# Fitting a nanobody to a DUF7683 domain-containing protein

How does a binder cover oily side chains when charges lie all around them? This site on a DUF7683 domain-containing protein from Streptomycetaceae mixes aromatic rings with acidic loop residues and helical arginines. Burying a ring is generally favorable, but stripping water from a charge is costly unless a partner takes the water's place.

Every structure and binding outcome here comes from computational prediction, not measurement.

Target sequence: MSSEDLGAVWVLQGFSKVDDFLRTEFPIGREQIMQLREVITPDADDPWMFDGYDVPIELWPAVDAILQCGPPDPGLDYQTGCYAAD

Starting nanobody: QVQLVESGGGLVQAGGSLRLSCAASGRDEDYLAEGWFRQAPGKEREFVAVVLTDDDMPDYAHSVKGRFTISRDNAKNTVYLQMNSLKPEDTAVYYCAVFALEDFDRFERYWGQGTQVTVSS

In silico complex, binder last:
């Protein structure tokens, strides 16, 4: 790995329904993204889920089975997200 | 602006092989991923192979796994797709793509113009 290459970091983000601020982040591993895309179905041109995708509560049992992230907080709206890290 | 130039397409008999190349030029960027997509007539564009640049981890569409191999040559800023055991259903326009960081949390997709691959039975 070159020191010039950036790494993708995927997260499950919880945003407050009241003020839309980010409240929680749970890490998603590379292998878990490969599993999660079978549940959430990203855009066809985004197989690595670099864009953010809503995680509706109806999918939570499948999402939790993959991520082992625990029960959802009813005060939060959840999305996947991705950012670059050194 | 990034420019992507594909090459290596053509007509080949079923069971044959082709190697596609995609050279990137124009602007130095840190790419998060590089890869290949294809579009057959009347179908949506589909992912073929993508590699994460930080650890060269490839991912393949189920229909091509075991037959196609993606690789990178960083010295030449080029990504390759080795296509073996070609089938008529592999017939498509193949597009090179890169996923680059535009801002801290924004990603852009850049596409080449495409190269035709036709597999005859």
């Amino acid at each position: 790995m070159s020191s010039e290459d950036l790494g993708a970091v995927w997260v499950l983000q919880g945003f407050s329904k009241v003020d839309d601020f980010l409240r929680t982040e749970f890490p998603i591993g590379r292998e878990q993204i490969m599993q999660l895309r079978e549940v959430i179905t990203p855009d066809a041109d985004d197989p690595w889920m670099f864009d953010g995708y809503d995680v509706p509560i109806e999918l939570w049992p499948a999402v939790d089975a993959i991520l082992q992230c625990g029960p959802p907080d009813p005060g939060l709206d959840y999305q996947t997200g991705c950012y670059a890290a050194d | 602006q990034v420019q992507l130039v594909e090459s290596g397409g053509g007509l080949v008999q079923a069971g044959g092989s082709l190697r596609l190349s995609c050279a990137a030029s124009g602007r130095d960027e840190d790419y998060l991923a590089e890869g290949w997509f294809r579009q057959a007539p009347g179908k949506e564009r589909e992912f073929v192979a993508v590699v994460l640049t930080d650890d060269d981890m490839p991912d393949y569409a189920h229909s091509v796994k075991g037959r196609f191999t993606i690789s990178r040559d960083n010295a030449k800023n080029t990504v390759y797709l080795q296509m073996n055991s070609l089938k008529p259903e592999d017939t498509a326009v193949y597009y090179c793509a890169v996923f680059a960081l535009e801002d801290f949390d924004r990603f852009e997709r850049y596409w080449g113009q495409g190269t035709q691959v036709t597999v005859s039975s």

Numbering runs sequentially along each chain and follows no antibody scheme. Replacements are always in the nanobody, and each mutant is compared with the parent sequence, the best design so far.

## Met57→Arg + Arg109→Glu

Would predictions prefer Met57→Arg + Arg109→Glu over the parent sequence? No, the parent is predicted to bind better, and the mutant finds no reliable placement. Arg109 in CDR3 forms salt bridges with target Asp45, Asp46 and Asp51, which glutamate would probably repel. Arg57 may likewise repel target Arg30, where methionine rests.

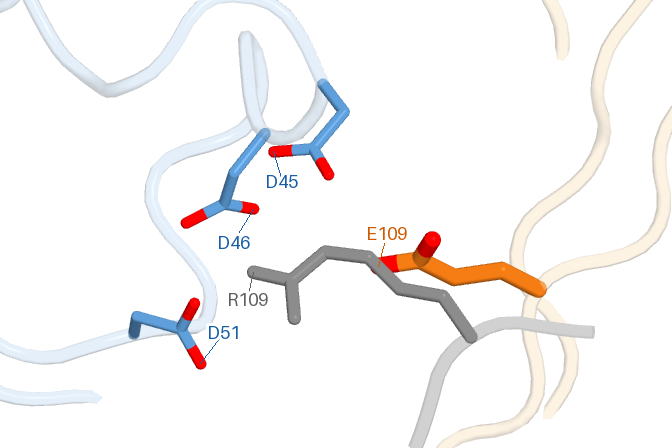
Arg109→Glu beside target Asp45, Asp46 and Asp51, with the old side chain gray, the new one orange and target residues blue. The close-ups each come from a single predicted structure, whose polar contacts are dashed; the description keeps to bonds found in a majority of the models.

## Leu52→Asp + Asp59→Asn

Which way does predicted affinity move with Leu52→Asp + Asp59→Asn? Downward, with no dependable pose. In CDR2, Leu52 lies against target Trp10, Arg30 and Trp48, where burying a carboxylate may be costly. Asparagine also lacks the charge that pairs Asp59 with target Arg37.

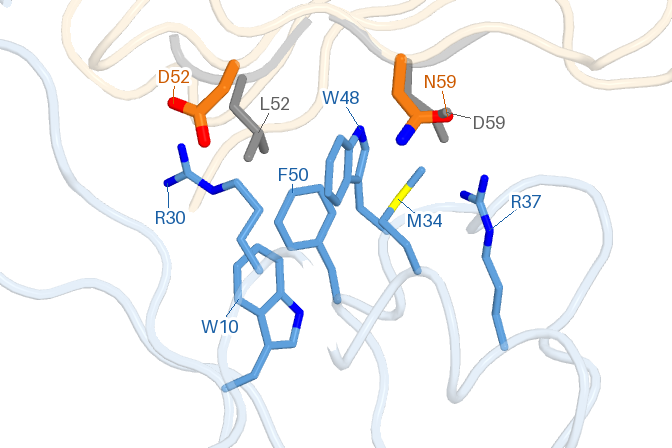
Leu52→Asp + Asp59→Asn laid onto the parent's pose, near target Trp10, Arg30, Arg37 and Trp48.

## Leu52→Asn + Asp54→Tyr

Does Leu52→Asn + Asp54→Tyr retain less predicted affinity than the parent sequence? Yes, it is expected to retain less. Its placement is uncertain, but removing both leucine's nonpolar surface and Asp54's salt bridge to target Arg30 could explain the decline.

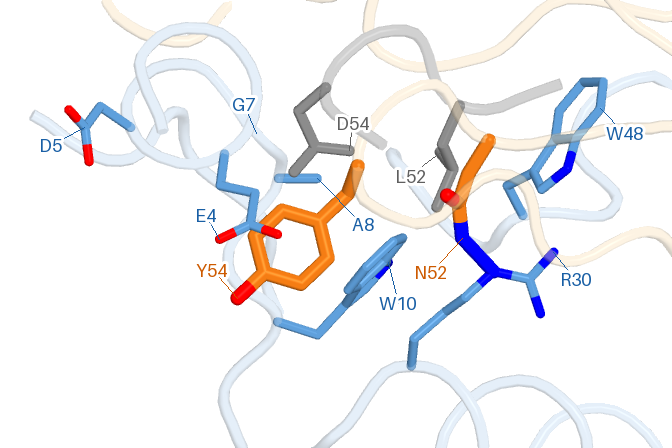
Leu52→Asn + Asp54→Tyr near target Gly7, Trp10, Arg30 and Trp48.

## Leu52→Phe + Thr53→Tyr

Would Leu52→Phe + Thr53→Tyr be preferred in the modelling? No; neither mutant nor parent is predicted to bind better, so the parent stays. Phe52 exchanges target Trp10 for Met34, while Tyr53 finds no lasting partner. New contacts with target Trp48 may offset losses at its Leu6, Gly7 and Phe50.

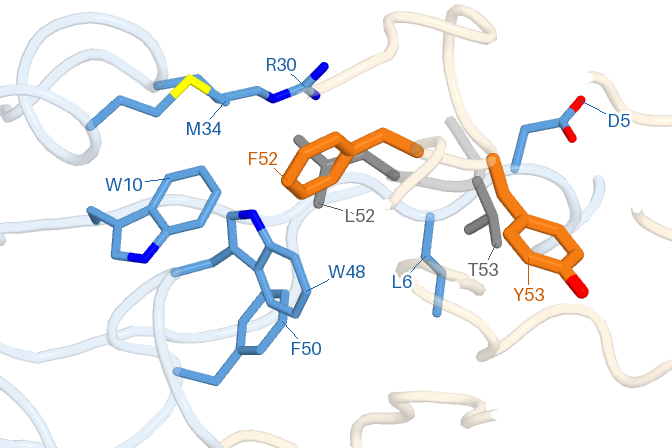
Leu52→Phe + Thr53→Tyr near target Leu6, Trp10, Met34 and Trp48.

## Asp30→Ile + Leu52→Ser + Phe107→Gly

Where does computed affinity go with Asp30→Ile + Leu52→Ser + Phe107→Gly? Essentially nowhere, and the parent is kept. Ile30 loses target Glu4, Ser52 keeps only target Trp48, and Gly107 gives up packing against target Phe50 and Cys82. Fresh contacts, including a hydrogen bond from Asp59 to target Trp48, may compensate.

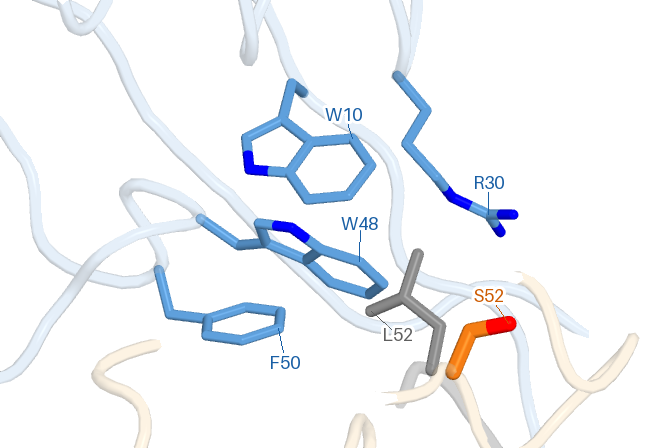
Leu52→Ser near target Trp10, Arg30, Trp48 and Phe50.

## Ala33→Glu + Met57→Phe + Leu101→Phe

Does Ala33→Glu + Met57→Phe + Leu101→Phe retain less modelled affinity? No, it is predicted to hold more, and it becomes the parent sequence. The pose shifts, and Phe57 covers target Arg30, Met34 and Trp48, where methionine reaches only Arg30. Glu33 stays against target Phe50, while Phe101 keeps target Ala84 but loses Leu6. Phe57's broader packing plausibly helps, though its contribution is not isolated.

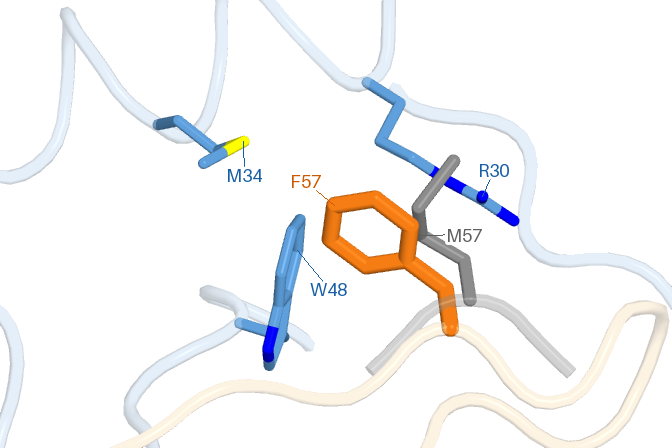
Met57→Phe near target Arg30, Met34 and Trp48.

## Tyr31→Phe + Asp59→Asn

Would predictions favor Tyr31→Phe + Asp59→Asn? No; expected binding is about equal, and the parent stands. Either ring at position 31 merely grazes the target. In a shifted pose, Asn59 loses the salt bridge to target Arg37 but hydrogen-bonds to the backbone of target Pro47, suggesting that this bridge is replaceable.

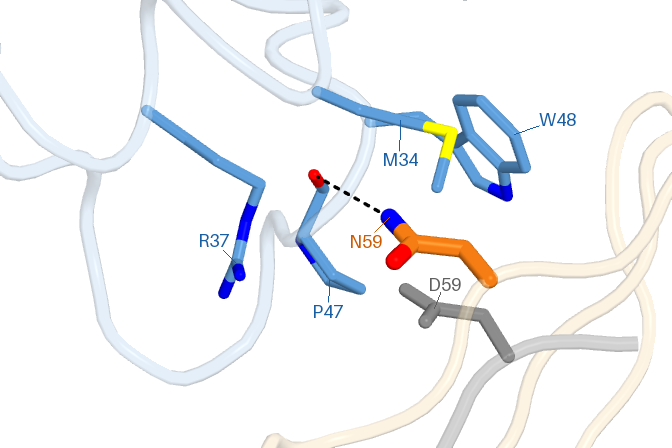
Asp59→Asn near target Met34, Arg37, Pro47 and Trp48.

## Glu33→Arg + Phe99→Ala

Which direction does predicted affinity take with Glu33→Arg + Phe99→Ala? Downward, and no convincing complex emerges. Both original residues press against target Phe50. Alanine removes an aromatic partner for that ring, while arginine adds length and reverses a charge, so either could disrupt the fit.

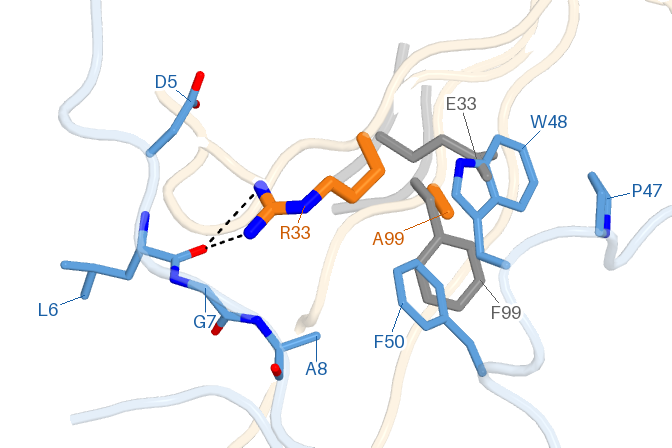
Glu33→Arg + Phe99→Ala near target Pro47, Trp48 and Phe50.

## Asp30→Trp + Asp54→Thr

Does Asp30→Trp + Asp54→Thr keep less computed affinity? Yes, it is predicted to keep less. Despite its size, Trp30 still meets only target Leu6. Thr54 forfeits the salt bridge to target Arg30, and Phe37 leaves target Pro47, apparently without compensation.

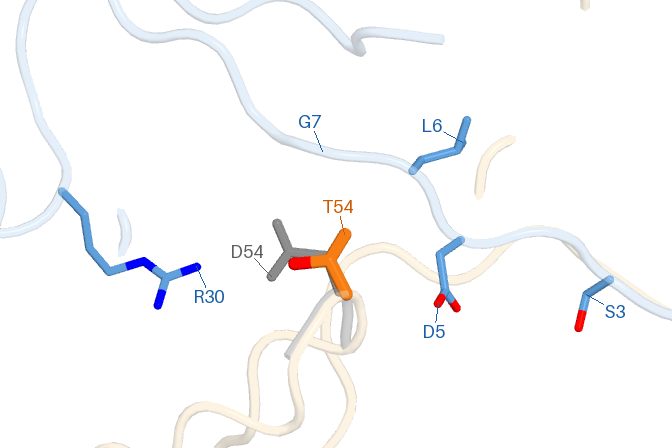
Asp54→Thr near target Leu6, Gly7 and Arg30.

## Glu33→Leu + Asp54→Arg

Would the modelling prefer Glu33→Leu + Asp54→Arg? Yes, it is predicted to bind better, and both replacements carry forward. Leu33 touches target Trp48 as well as Phe50. Arg54 abandons aspartate's partner, target Arg30, for target Asp5 and Leu6, in an acidic stretch that plausibly suits a positive charge. The pose shifts, adding hydrogen bonds from framework Phe47 and His62 to target Ala44 and Glu38, respectively.

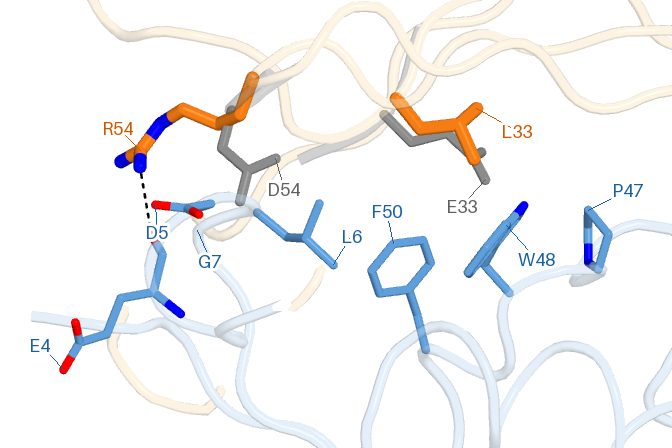
Glu33→Leu + Asp54→Arg near target Asp5, Leu6, Trp48 and Phe50.

## Leu33→Glu + Phe107→His

Which way does expected affinity move with Leu33→Glu + Phe107→His? Upward, making this the parent sequence. The restored Glu33 loses target Trp48. His107 keeps a ring against target Phe50 while hydrogen-bonding to that residue's backbone and to target Asp51. These bonds, which phenylalanine's side chain cannot make, may outweigh Arg109's lost salt bridge to the same aspartate.

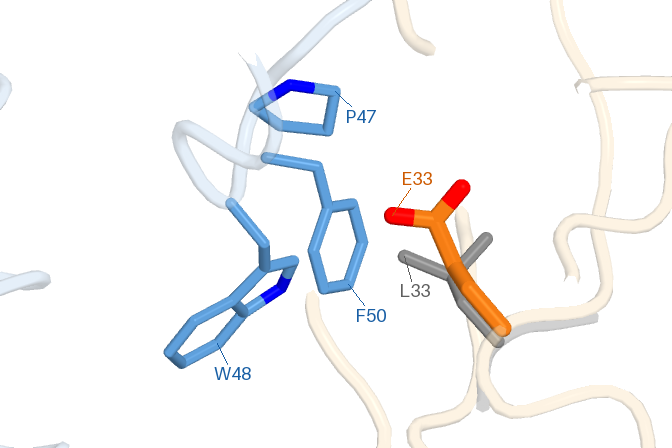
Leu33→Glu near target Pro47, Trp48 and Phe50.

## Phe104→Arg + Arg106→Glu

Does Phe104→Arg + Arg106→Glu retain less predicted affinity? No, it is computed to hold more, and both replacements are kept. Like phenylalanine, Arg104 lies against target Tyr83 and shares a backbone hydrogen bond with target Ala84. Position 106 has no stable partner either way, and His107 loses its bond to target Phe50. The contacts do not explain this gain.

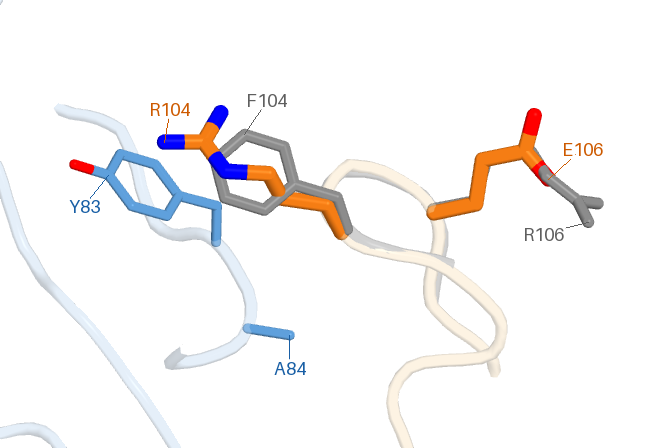
Phe104→Arg + Arg106→Glu with target Tyr83 and Ala84.

## Arg54→Lys + His107→Tyr

Would predictions prefer Arg54→Lys + His107→Tyr? No, the parent sequence is expected to bind better. Its Arg54 now hydrogen-bonds to the backbone of target Glu4, whereas the shorter lysine keeps only target Leu6. Tyr107 preserves the bond to target Asp51, so losing arginine's reach seems the likelier cause.

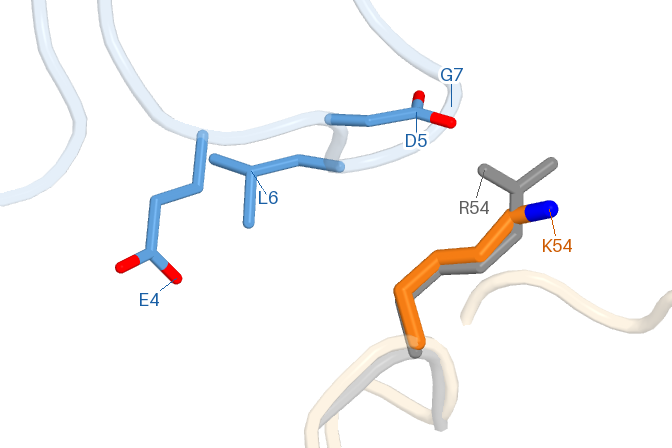
Arg54→Lys near target Glu4, Asp5 and Leu6.

## Leu52→Met + Phe101→His

Where does modelled affinity go with Leu52→Met + Phe101→His? Steeply downward. Phe101 spans target Cys82, Tyr83 and Ala84, but the smaller, more polar histidine reaches only the last. Met52 adds target Trp10 and Arg30, yet Arg54 and Asp59 lose their hydrogen bonds to target Glu4 and Trp48. Either replacement could be responsible.

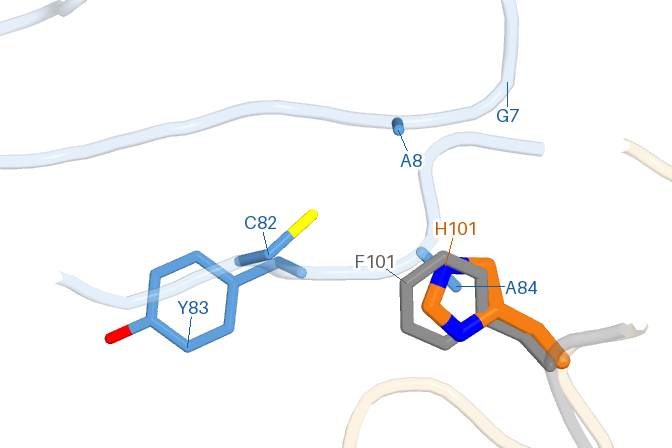
Phe101→His near target Cys82, Tyr83 and Ala84.

## Arg54→Tyr + Arg104→Val + His107→Tyr

Does Arg54→Tyr + Arg104→Val + His107→Tyr retain less predicted affinity? Yes, far less in the modelling. Tyr54 still packs but loses the bond to target Glu4, Val104 disengages from target Tyr83 and Ala84, and Tyr107 misses target Asp51. Losses in both CDR2 and CDR3 probably add up.

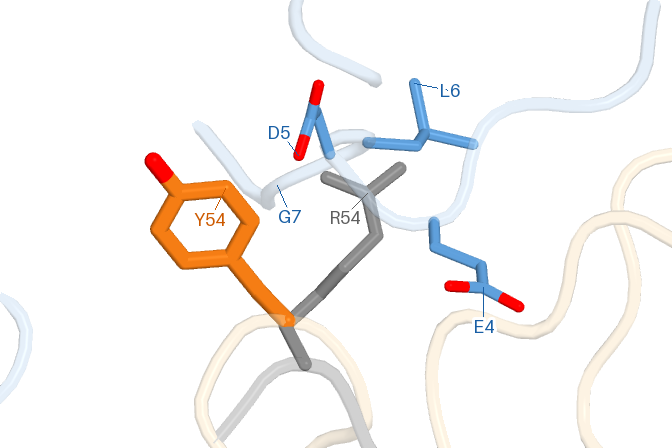
Arg54→Tyr near target Glu4, Asp5 and Leu6.

## Leu52→Met + Phe101→Met

Would the modelling favor Leu52→Met + Phe101→Met? No, the parent is predicted to bind far better. Met101 keeps phenylalanine's partners and adds target Phe50, and Met52 also packs more widely than leucine. However, Arg54 and Asp59 again lose their hydrogen bonds. That repetition hints that Met52 unsettles CDR2, although both Met52 mutants also lack Phe101.

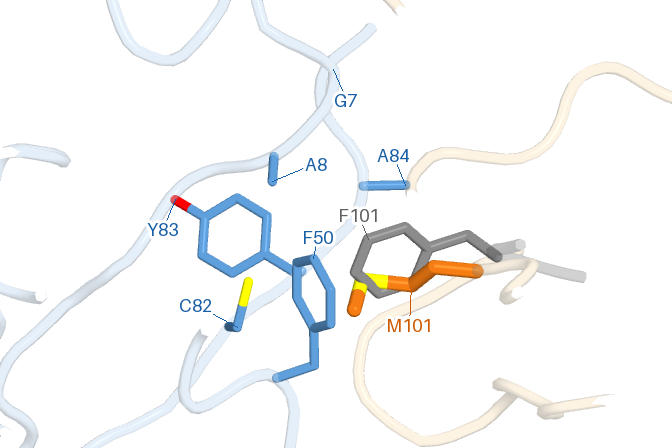
Phe101→Met near target Phe50, Cys82, Tyr83 and Ala84.

## Leu52→Glu + Asp105→Tyr

Which direction does computed affinity take with Leu52→Glu + Asp105→Tyr? Sharply downward. Tyr105 settles against target Tyr83, but Glu52 places a charge against target Trp48, and Arg54 lets go of target Glu4, Asp5 and Leu6. The disturbance in CDR2 probably outweighs the added ring contact.

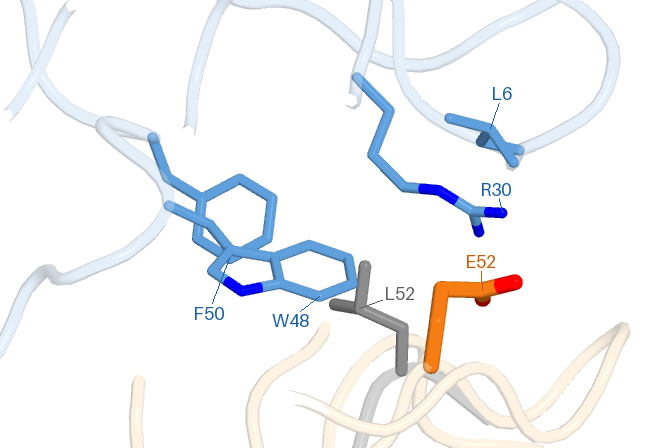
Leu52→Glu near target Leu6, Arg30, Trp48 and Phe50.

## Phe99→Tyr + Arg104→Val

Does Phe99→Tyr + Arg104→Val keep less expected affinity? Yes, it is predicted to keep much less. Tyr99 still meets target Phe50, though its hydroxyl may be costly to bury. Val104 holds the backbone bond to target Ala84 but loses Tyr83, perhaps for lack of length. Arg54 also loses its bond to target Glu4.

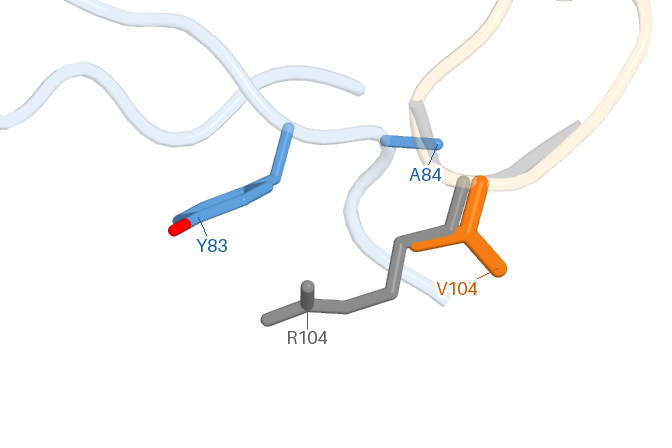
Arg104→Val near target Tyr83 and Ala84.

## Which design comes out best?

The best design carries Ala33→Glu + Asp54→Arg + Met57→Phe + Leu101→Phe + Phe104→Arg + Arg106→Glu + Phe107→His. It is predicted to bind far better than the starting nanobody, with a confidently modelled interface.

Final sequence: QVQLVESGGGLVQAGGSLRLSCAASGRDEDYLEEGWFRQAPGKEREFVAVVLTRDDFPDYAHSVKGRFTISRDNAKNTVYLQMNSLKPEDTAVYYCAVFAFEDRDEHERYWGQGTQVTVSS

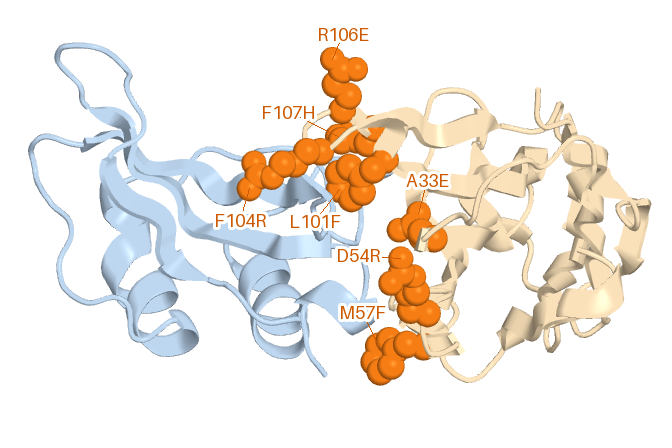
The whole final complex, with the target pale blue, the nanobody pale orange and side chains that differ from the start as orange spheres.

## What does this target want from a binder?

The predictions favor aromatic packing bordered by well-placed polar groups, although no replacement is tested alone. Binder Phe57 covers target Arg30, Met34 and Trp48, binder Phe99 meets target Phe50, and binder Phe101 spans target Cys82 through Ala84. A large side chain at 104 reaches target Tyr83.

Around these, they favor arginine at 54 for the backbone of target Glu4, histidine at 107 for target Asp51, and arginine at 109 beside target Asp45. Binder Asp55 and Asp59 pair with target Arg30 and Arg37, though asparagine can be tolerated at 59.

They disfavor mutants with an acid at 109, valine at 104, or no phenylalanine at 99. At 52, leucine is retained and phenylalanine or serine can be tolerated, while every mutant with an acid, asparagine or methionine there fares worse. Above all, the predictions discourage extra packing that comes at the expense of CDR2's hydrogen bonds.